# Side-chain swaps in a nanobody against a single-stranded DNA-binding protein

The starting design was a 114-residue nanobody (VHH) for which the model found no settled position on its target, a single-stranded DNA-binding protein from Hyphomicrobiales.

Target sequence: MSIRNCAEFHIIGNVANIAKLEKVTKVTIAANLRTKKNNNWEDDPHFNTVNIWDKADREYIDGHIQKGDLVRAIGRVRESSYQDANGEKHYVVDLHAKDFARLAKKGE

Starting nanobody: DVQLQESGGGLVQAGGSLRLSCAASGSVSGFREVGWWRQAPGKEREFVARIDAGVLIKLADSVKGRFTISIDSAENTLALQMNRLKPEDTAVYYCFALDYGSYWGQGTQVTVSS

Structure prediction before any mutation:
Amino acid sequence: MSIRNCAEFHIIGNVANIAKLEKVTKVTIAANLRTKKNNNWEDDPHFNTVNIWDKADREYIDGHIQKGDLVRAIGRVRESSYQDANGEKHYVVDLHAKDFARLAKKGE
Amino acid sequence: DVQLQESGGGLVQAGGSLRLSCAASGSVSGFREVGWWRQAPGKEREFVARIDAGVLIKLADSVKGRFTISIDSAENTLALQMNRLKPEDTAVYYCFALDYGSYWGQGTQVTVSS
Repeated sequence: MSIRNCAEFHIIGNVANIAKLEKVTKVTIAANLRTKKNNNWEDDPHFNTVNIWDKADREYIDGHIQKGDLVRAIGRVRESSYQDANGEKHYVVDLHAKDFARLAKKGE
Repeated sequence: DVQLQESGGGLVQAGGSLRLSCAASGSVSGFREVGWWRQAPGKEREFVARIDAGVLIKLADSVKGRFTISIDSAENTLALQMNRLKPEDTAVYYCFALDYGSYWGQGTQVTVSS
């Protein structure tokens, strides 16, 4: 079986925020990428919010995942749009998780 | 279906402090943006402060160093701590949330007297 079209993401990073909504849990993950500045390597944190809709994954996160944990999220990428308070249109990337796992507890 | 309710406005002397709160029917940390805008009489509504994705804070230049925005997870409220208030800060302050739609509170009046 082949996949004709694909838009996927793979994030490994530390949990910066968890928000449980009615049908979705949003996990914001900090990926601390290192960058070279003046011949020195520095941390460069990048934040991405992953949407978790699967009930079992949401229950797992609710019971076991906390801010600071090292996690892996894999899923699909989709652009969407919205209008802001001034009526201006903005484009954002939605990350829809298909696989979410803890790799290490905070401080491990 | 998101409802926002502001509180904490009032009258204060210049140099004083106020703390505004915004309660939401959903988790305040789950919005793409959640923040504060204000509108003075005869002026357009202007940006004050926001938190994006529950982690990224942005403040208007005119309030940096004086205002602090935060989320109280226990109360599920967005807060704006306003210190060293000036008469120019007098406005109706609105809570604003954005995800797939835009949501506004009804506003709370802040009046700073000299």

Every complex was a predicted structure, and each effect on binding was computed from its interface rather than measured. Numbering runs sequentially along each chain and follows no antibody scheme. All swaps were made in the binder, and each mutant was compared with the parent sequence, meaning the best design up to that point.

## L98I and D99E

L98I and D99E, both in CDR3, gave a predicted gain and entered the parent sequence. The nanobody now had a defined position, with I98 against target Y82 and E99 in a salt bridge with target K26. Isoleucine's branching may have suited the ring, or glutamate's reach the lysine, but the two were not tested apart.

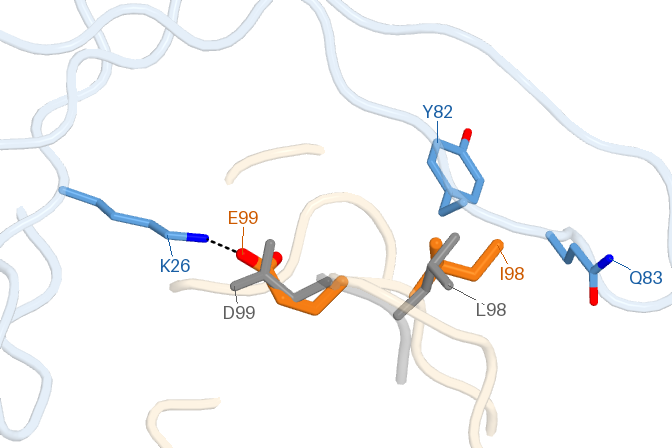
L98I and D99E near target K26, Y82 and Q83, with old side chains gray, new ones orange and target residues blue. Throughout, dashed lines are the polar contacts of just the one model drawn; the discussion ignores those that don't recur across predictions.

## G26W and R32F

G26W and R32F, in CDR1, produced a large predicted loss. Binder G26 had made no lasting contact, whereas R32 had lain against target Y82 and paired with target D94. Phenylalanine cannot form that salt bridge, which may explain why this mutant had no reliable placement.

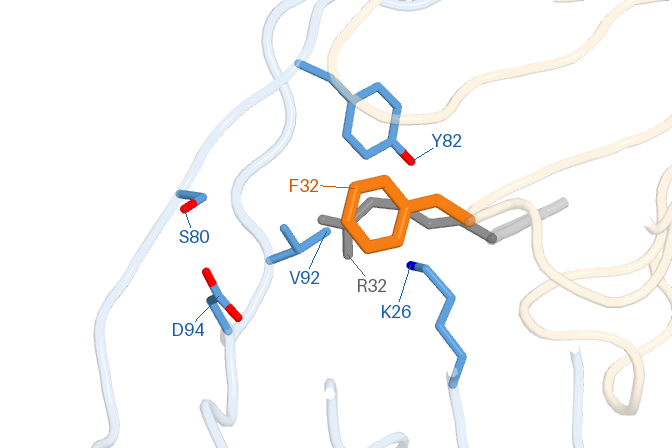
R32F beside target Y82, V92 and D94.

## E99D and Y100V

With E99D and Y100V in CDR3, predicted binding was essentially unchanged, and the parent sequence stayed. The shorter D99 still reached target K26, while V100, like the tyrosine, only grazed target S81 and Y82. Neither the longer acid nor the ring seemed essential here.

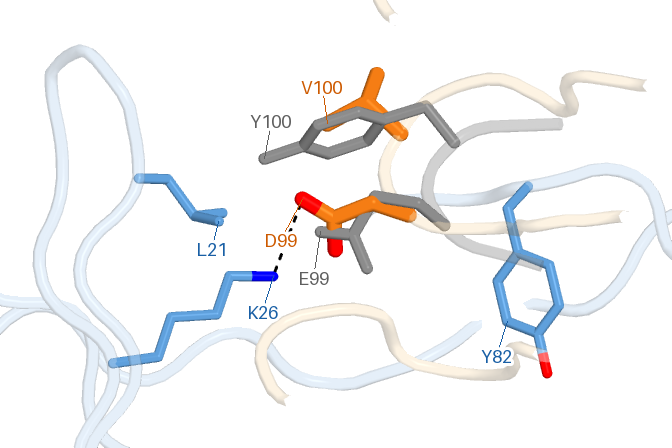
E99D and Y100V near target L21, K26 and Y82.

## R32Y, V55F, E99Q and G101T

R32Y, V55F, E99Q and G101T, spanning all three CDRs, made a poorer predicted binder. Its position became uncertain, perhaps because the charges that had paired with target D94 and K26 were gone. Added bulk could also have mattered, since binder V55 had rested against target A16, T28 and F47, and G101 had skimmed target Y82 and Q83.

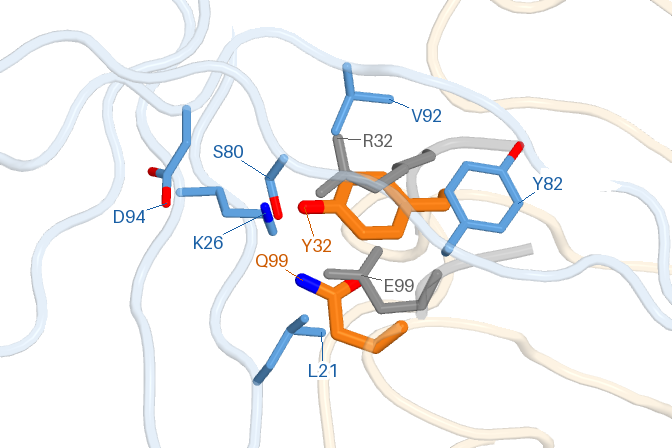
R32Y and E99Q with target K26, Y82 and D94.

## S27G and R32Y

The CDR1 pair S27G and R32Y left the nanobody much less likely to bind, by the model. Binder S27 had only brushed target A19, K20 and L21. Glycine may have loosened the loop just as tyrosine removed the charge facing target D94, and no stable arrangement emerged.

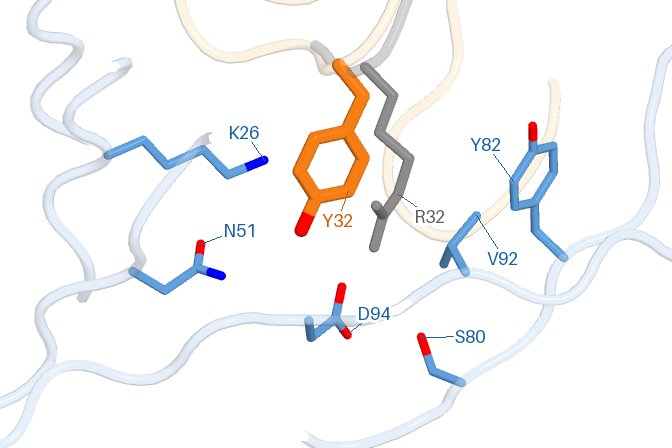
R32Y, overlaid on the parent's pose, near target Y82, V92 and D94.

## S27W and R32K

After S27W and R32K, the modelled interface deteriorated sharply. Lysine preserved the positive charge, yet the nanobody lost its defined position. It may have lacked arginine's flat face for target Y82, or tryptophan may have been too large for the serine's place near target K20.

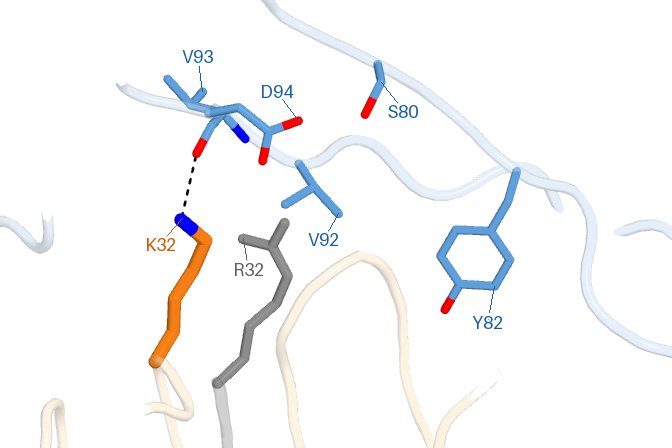
R32K beside target S80, Y82 and D94.

## R32H and Y100F

R32H with Y100F gave a far poorer predicted binder, with no dependable placement. Histidine is shorter than arginine and mostly neutral, so it was probably a weak partner for target D94. Binder position 100, only lightly engaged with target S81 and Y82, lost just a hydroxyl.

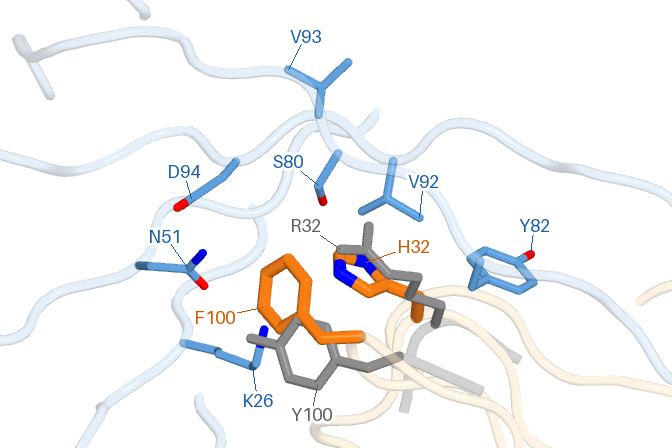
R32H and Y100F near target S80, Y82 and D94.

## E99V and S102H

E99V and S102H, in CDR3, brought a large predicted loss and an unresolved complex. Valine could offer target K26 neither a charge nor a side-chain hydrogen bond, a plausible cost. Histidine also added bulk where binder S102 had just reached target Q83 and D84.

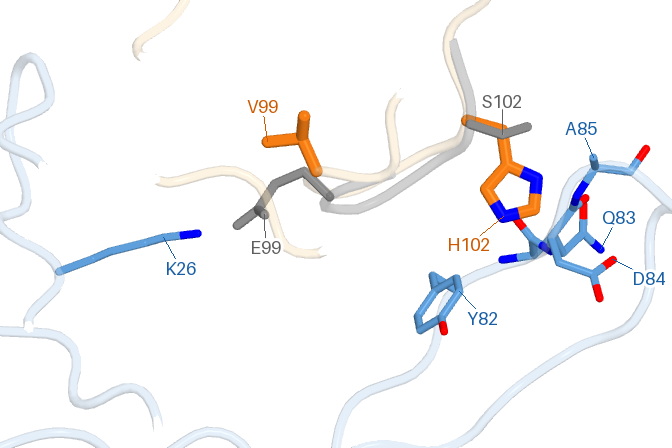
E99V and S102H, overlaid on the parent's pose, with target K26, Q83 and D84.

## S29Q and A53D

The mutant carrying S29Q in CDR1 and A53D in CDR2 was far less likely to bind, by the model. In the parent, these positions had hydrogen-bonded through their backbones to target N17 and T28, respectively. Larger side chains might have prevented that close approach, though the mutant's placement was too uncertain to tell.

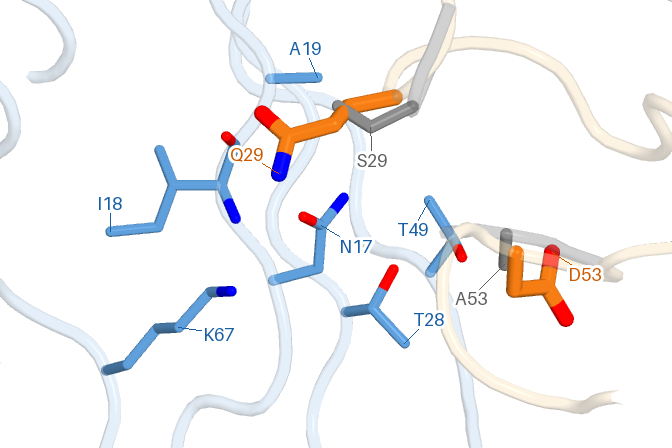
S29Q and A53D, overlaid on the parent's pose, near target N17 and T28.

## S29L and I98R

S29L and I98R resulted in a predicted loss, and the nanobody no longer settled. Arginine put a long, charged chain where compact isoleucine had met the ring of target Y82. Leucine may also have disturbed the CDR1 backbone bond to target N17.

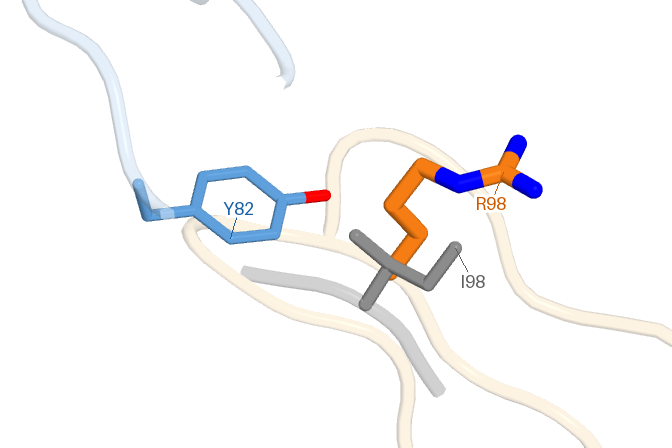
I98R beside target Y82.

## S29D, D52K, L56Q and I98M

With S29D, D52K, L56Q and I98M, the modelled interface deteriorated and became poorly defined. Binder D52 and L56, in CDR2, had held no consistent contacts. Suspicion therefore fell on the new acid near target N17 or the more flexible methionine at target Y82, although neither was isolated.

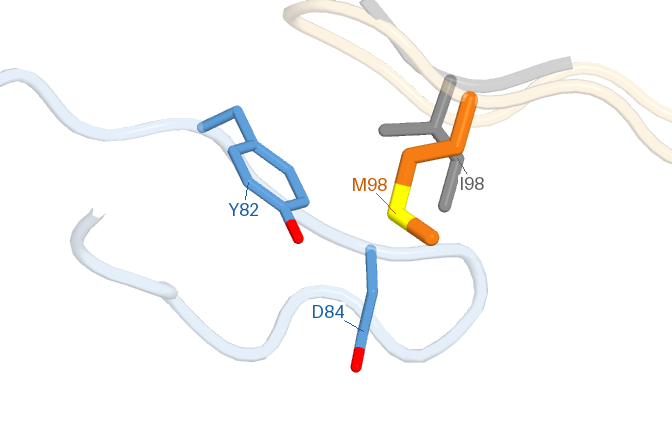
I98M near target Y82 and D84.

## G30Y and R32Y

G30Y and R32Y made a much poorer predicted binder. The backbone of binder G30 had hydrogen-bonded to target K26, an arrangement that may depend on glycine's small size or unusual backbone angles. The charge facing target D94 went too, and the model could not place the mutant reliably.

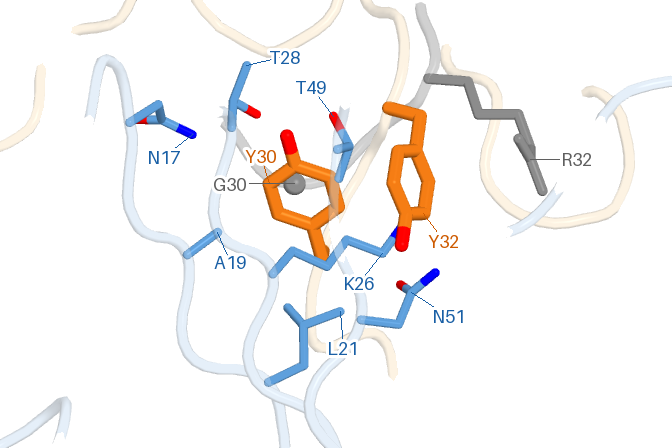
G30Y and R32Y, overlaid on the parent's pose, with target K26, T28 and N51.

## G30Q and V55E

For G30Q and V55E, the predicted loss was large and the binding position unclear. Glutamine may have crowded the backbone contact with target K26. Glutamate brought charge to where valine had met target A16, T28 and F47, a largely nonpolar patch unlikely to repay the cost of shedding water.

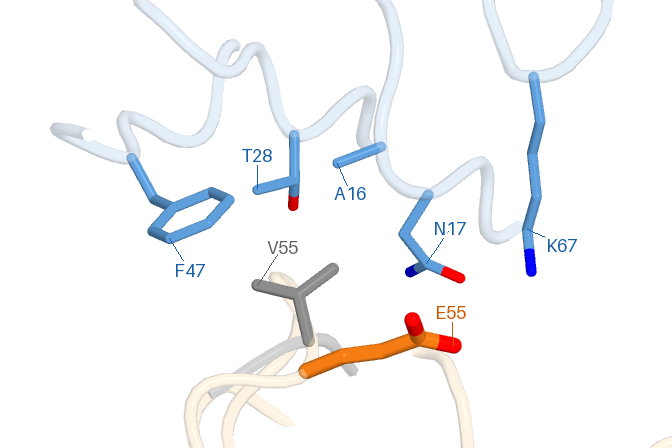
V55E, overlaid on the parent's pose, near target A16, T28 and F47.

## G30W and A53L

G30W and A53L made binding much less likely, by the model. Both enlarged small residues whose backbones had bonded to the target, at K26 and T28. No firm placement survived, consistent with these loop segments having little spare room.

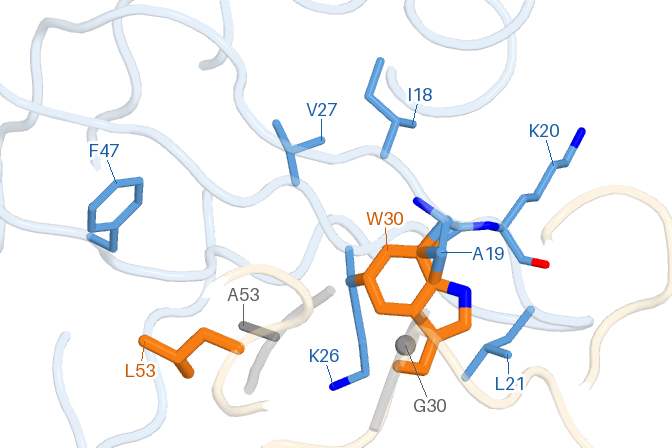
G30W and A53L with target A19, L21, K26 and F47.

## A53G, I57K, I98L and E99D

A53G, I57K, I98L and E99D yielded a poorer predicted binder without a settled position. Aspartate at 99 had been tolerated earlier, and binder I57 had no persistent contact. Leucine's fit against target Y82, or a looser backbone at target T28, thus seemed the likelier cause.

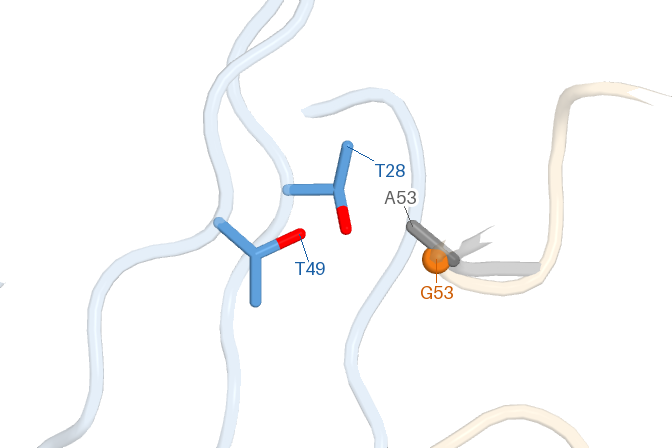
A53G near target T28 and T49.

## G26W and D52I

G26W and D52I produced a large predicted gain, and both joined the parent sequence. Neither old residue had engaged the target steadily. Now W26 lay against target L21 and E22, while I52 grazed target Y82. Binder S27 also settled against target K20 and hydrogen-bonded to its backbone. In exchange, S29 lost its backbone bond to target N17, and V55 left target A16 and F47.

The broad indole plausibly anchored CDR1 on the target loop. However, G26W had also been part of a large predicted loss alongside R32F, so it did not guarantee a gain by itself.

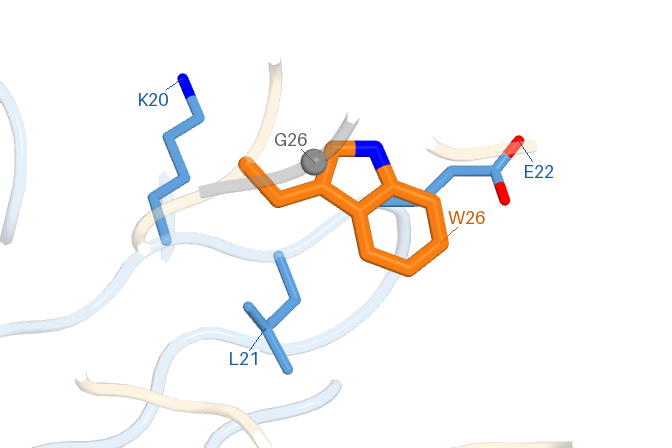
G26W beside target K20, L21 and E22.

## W26G, I52L, I98L and E99D

Under W26G, I52L, I98L and E99D, the modelled interface deteriorated greatly and lost its definition. Glycine removed the ring that had covered target L21 and E22, probably a substantial cost. The subtler swaps reshaped side chains at other target contacts: I52 near Y82, I98 against Y82, D84 and A85, and E99 against L21 and K26.

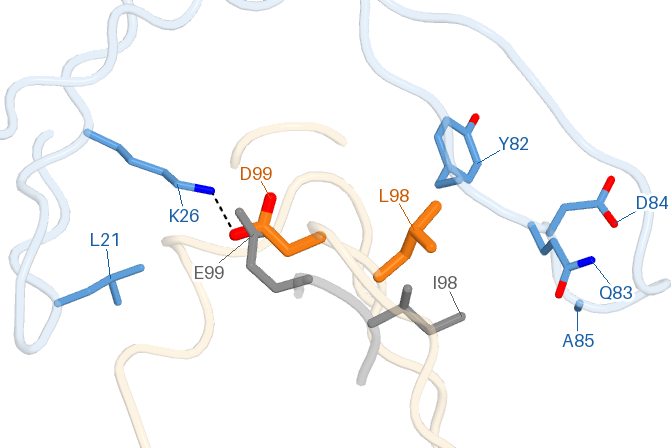
I98L and E99D with target L21, K26, Y82, D84 and A85.

## W26R, S27M, R32W and R50E

W26R, S27M, R32W and R50E gave a far poorer predicted binder, with no clear position. The CDR1 swaps removed the indole at target L21, the hydroxyl bonded to the backbone of target K20, and the charge paired with target D94. In CDR2, R50 had formed a salt bridge with target D84, which glutamate would be expected to repel.

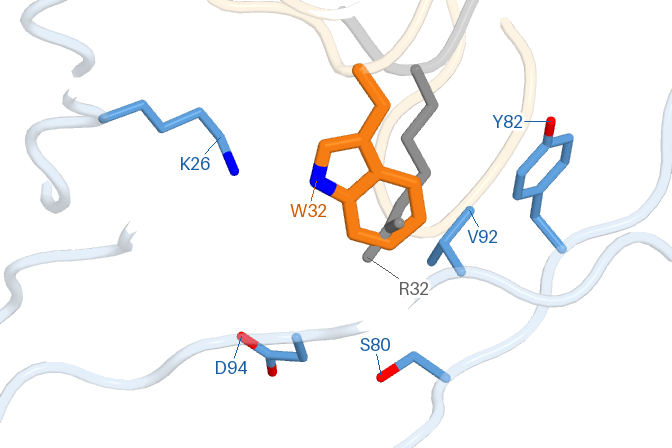
R32W near target Y82, V92 and D94.

## S29T, F31Y, R32F and E99N

With S29T, F31Y, R32F and E99N, the modelled interface improved, and all four were kept. Binder F32 gave up the salt bridge to target D94 but lay against target V92 as well as Y82. Y31 met target L21, where F31 had made no steady contact. N99 stayed against target L21 and replaced the salt bridge to target K26 with a hydrogen bond. T29 lost serine's hydrogen bond to target N17, only skimming it and A19.

Elsewhere, binder W26 gained contact with target K20, and Y100 left target W53 and rested on target S81. Broader packing may have compensated for the lost charge pairs. R32F had fared badly in the earlier prediction, so its value apparently depended on the surrounding sequence.

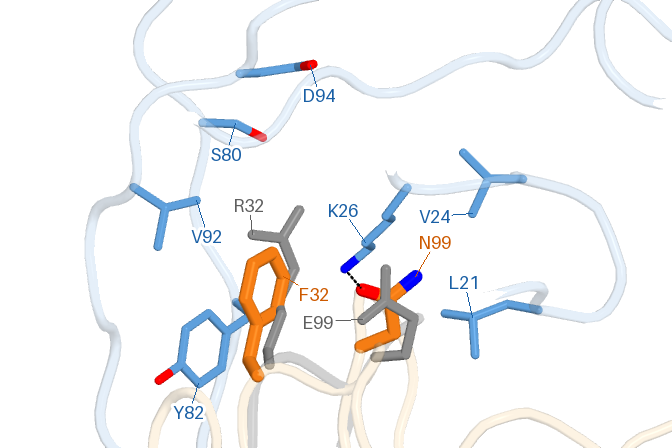
R32F and E99N with target L21, K26, Y82, V92 and D94.

## The resulting design

The best design carried G26W, S29T, F31Y, R32F, D52I, L98I and D99N relative to the start. It was a far better predicted binder, although the model was only moderately confident of its interface.

Final nanobody: DVQLQESGGGLVQAGGSLRLSCAASWSVTGYFEVGWWRQAPGKEREFVARIIAGVLIKLADSVKGRFTISIDSAENTLALQMNRLKPEDTAVYYCFAINYGSYWGQGTQVTVSS

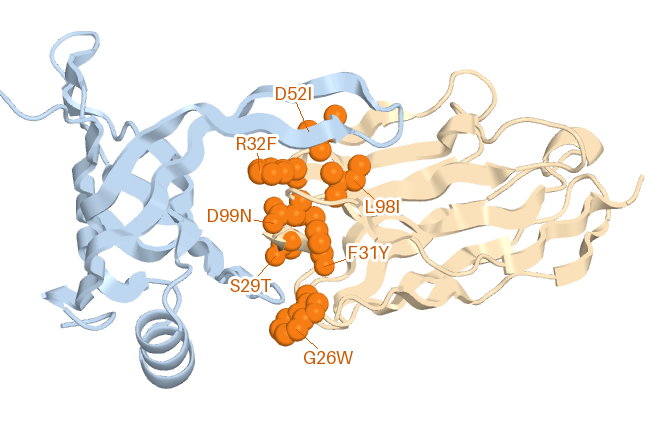
The whole final complex, with the target pale blue, the binder pale orange and side chains that differ from the start as orange spheres.

## What the predictions favored

Around target K20, L21 and E22, the predictions favored aromatic CDR1 side chains, W26 and Y31, with a small serine at binder 27 bonding to the target backbone. Target K26 was met by the backbone of binder G30 and a hydrogen-bond acceptor at 99, where glutamate, aspartate and asparagine each served in some sequence.

Around target Y82, they favored a branched, nonpolar isoleucine at binder 98 and a flat-faced side chain at 32: arginine paired with target D94 or, in the final context, phenylalanine reaching target V92. Binder E33 hydrogen-bonded to target Y82 but sat near the like charge of target D84, whose positive partner was binder R50. Binder W37, F96 and W104 gathered around target A85, and Y100 covered target S80 and S81.

The predictions argued against bulk at binder 27, 30 and 53, an acid at 50 or 55, valine at 99, and giving up W26 or I98. Because every mutant combined several swaps, these preferences were inferred from combinations and may not transfer one residue at a time.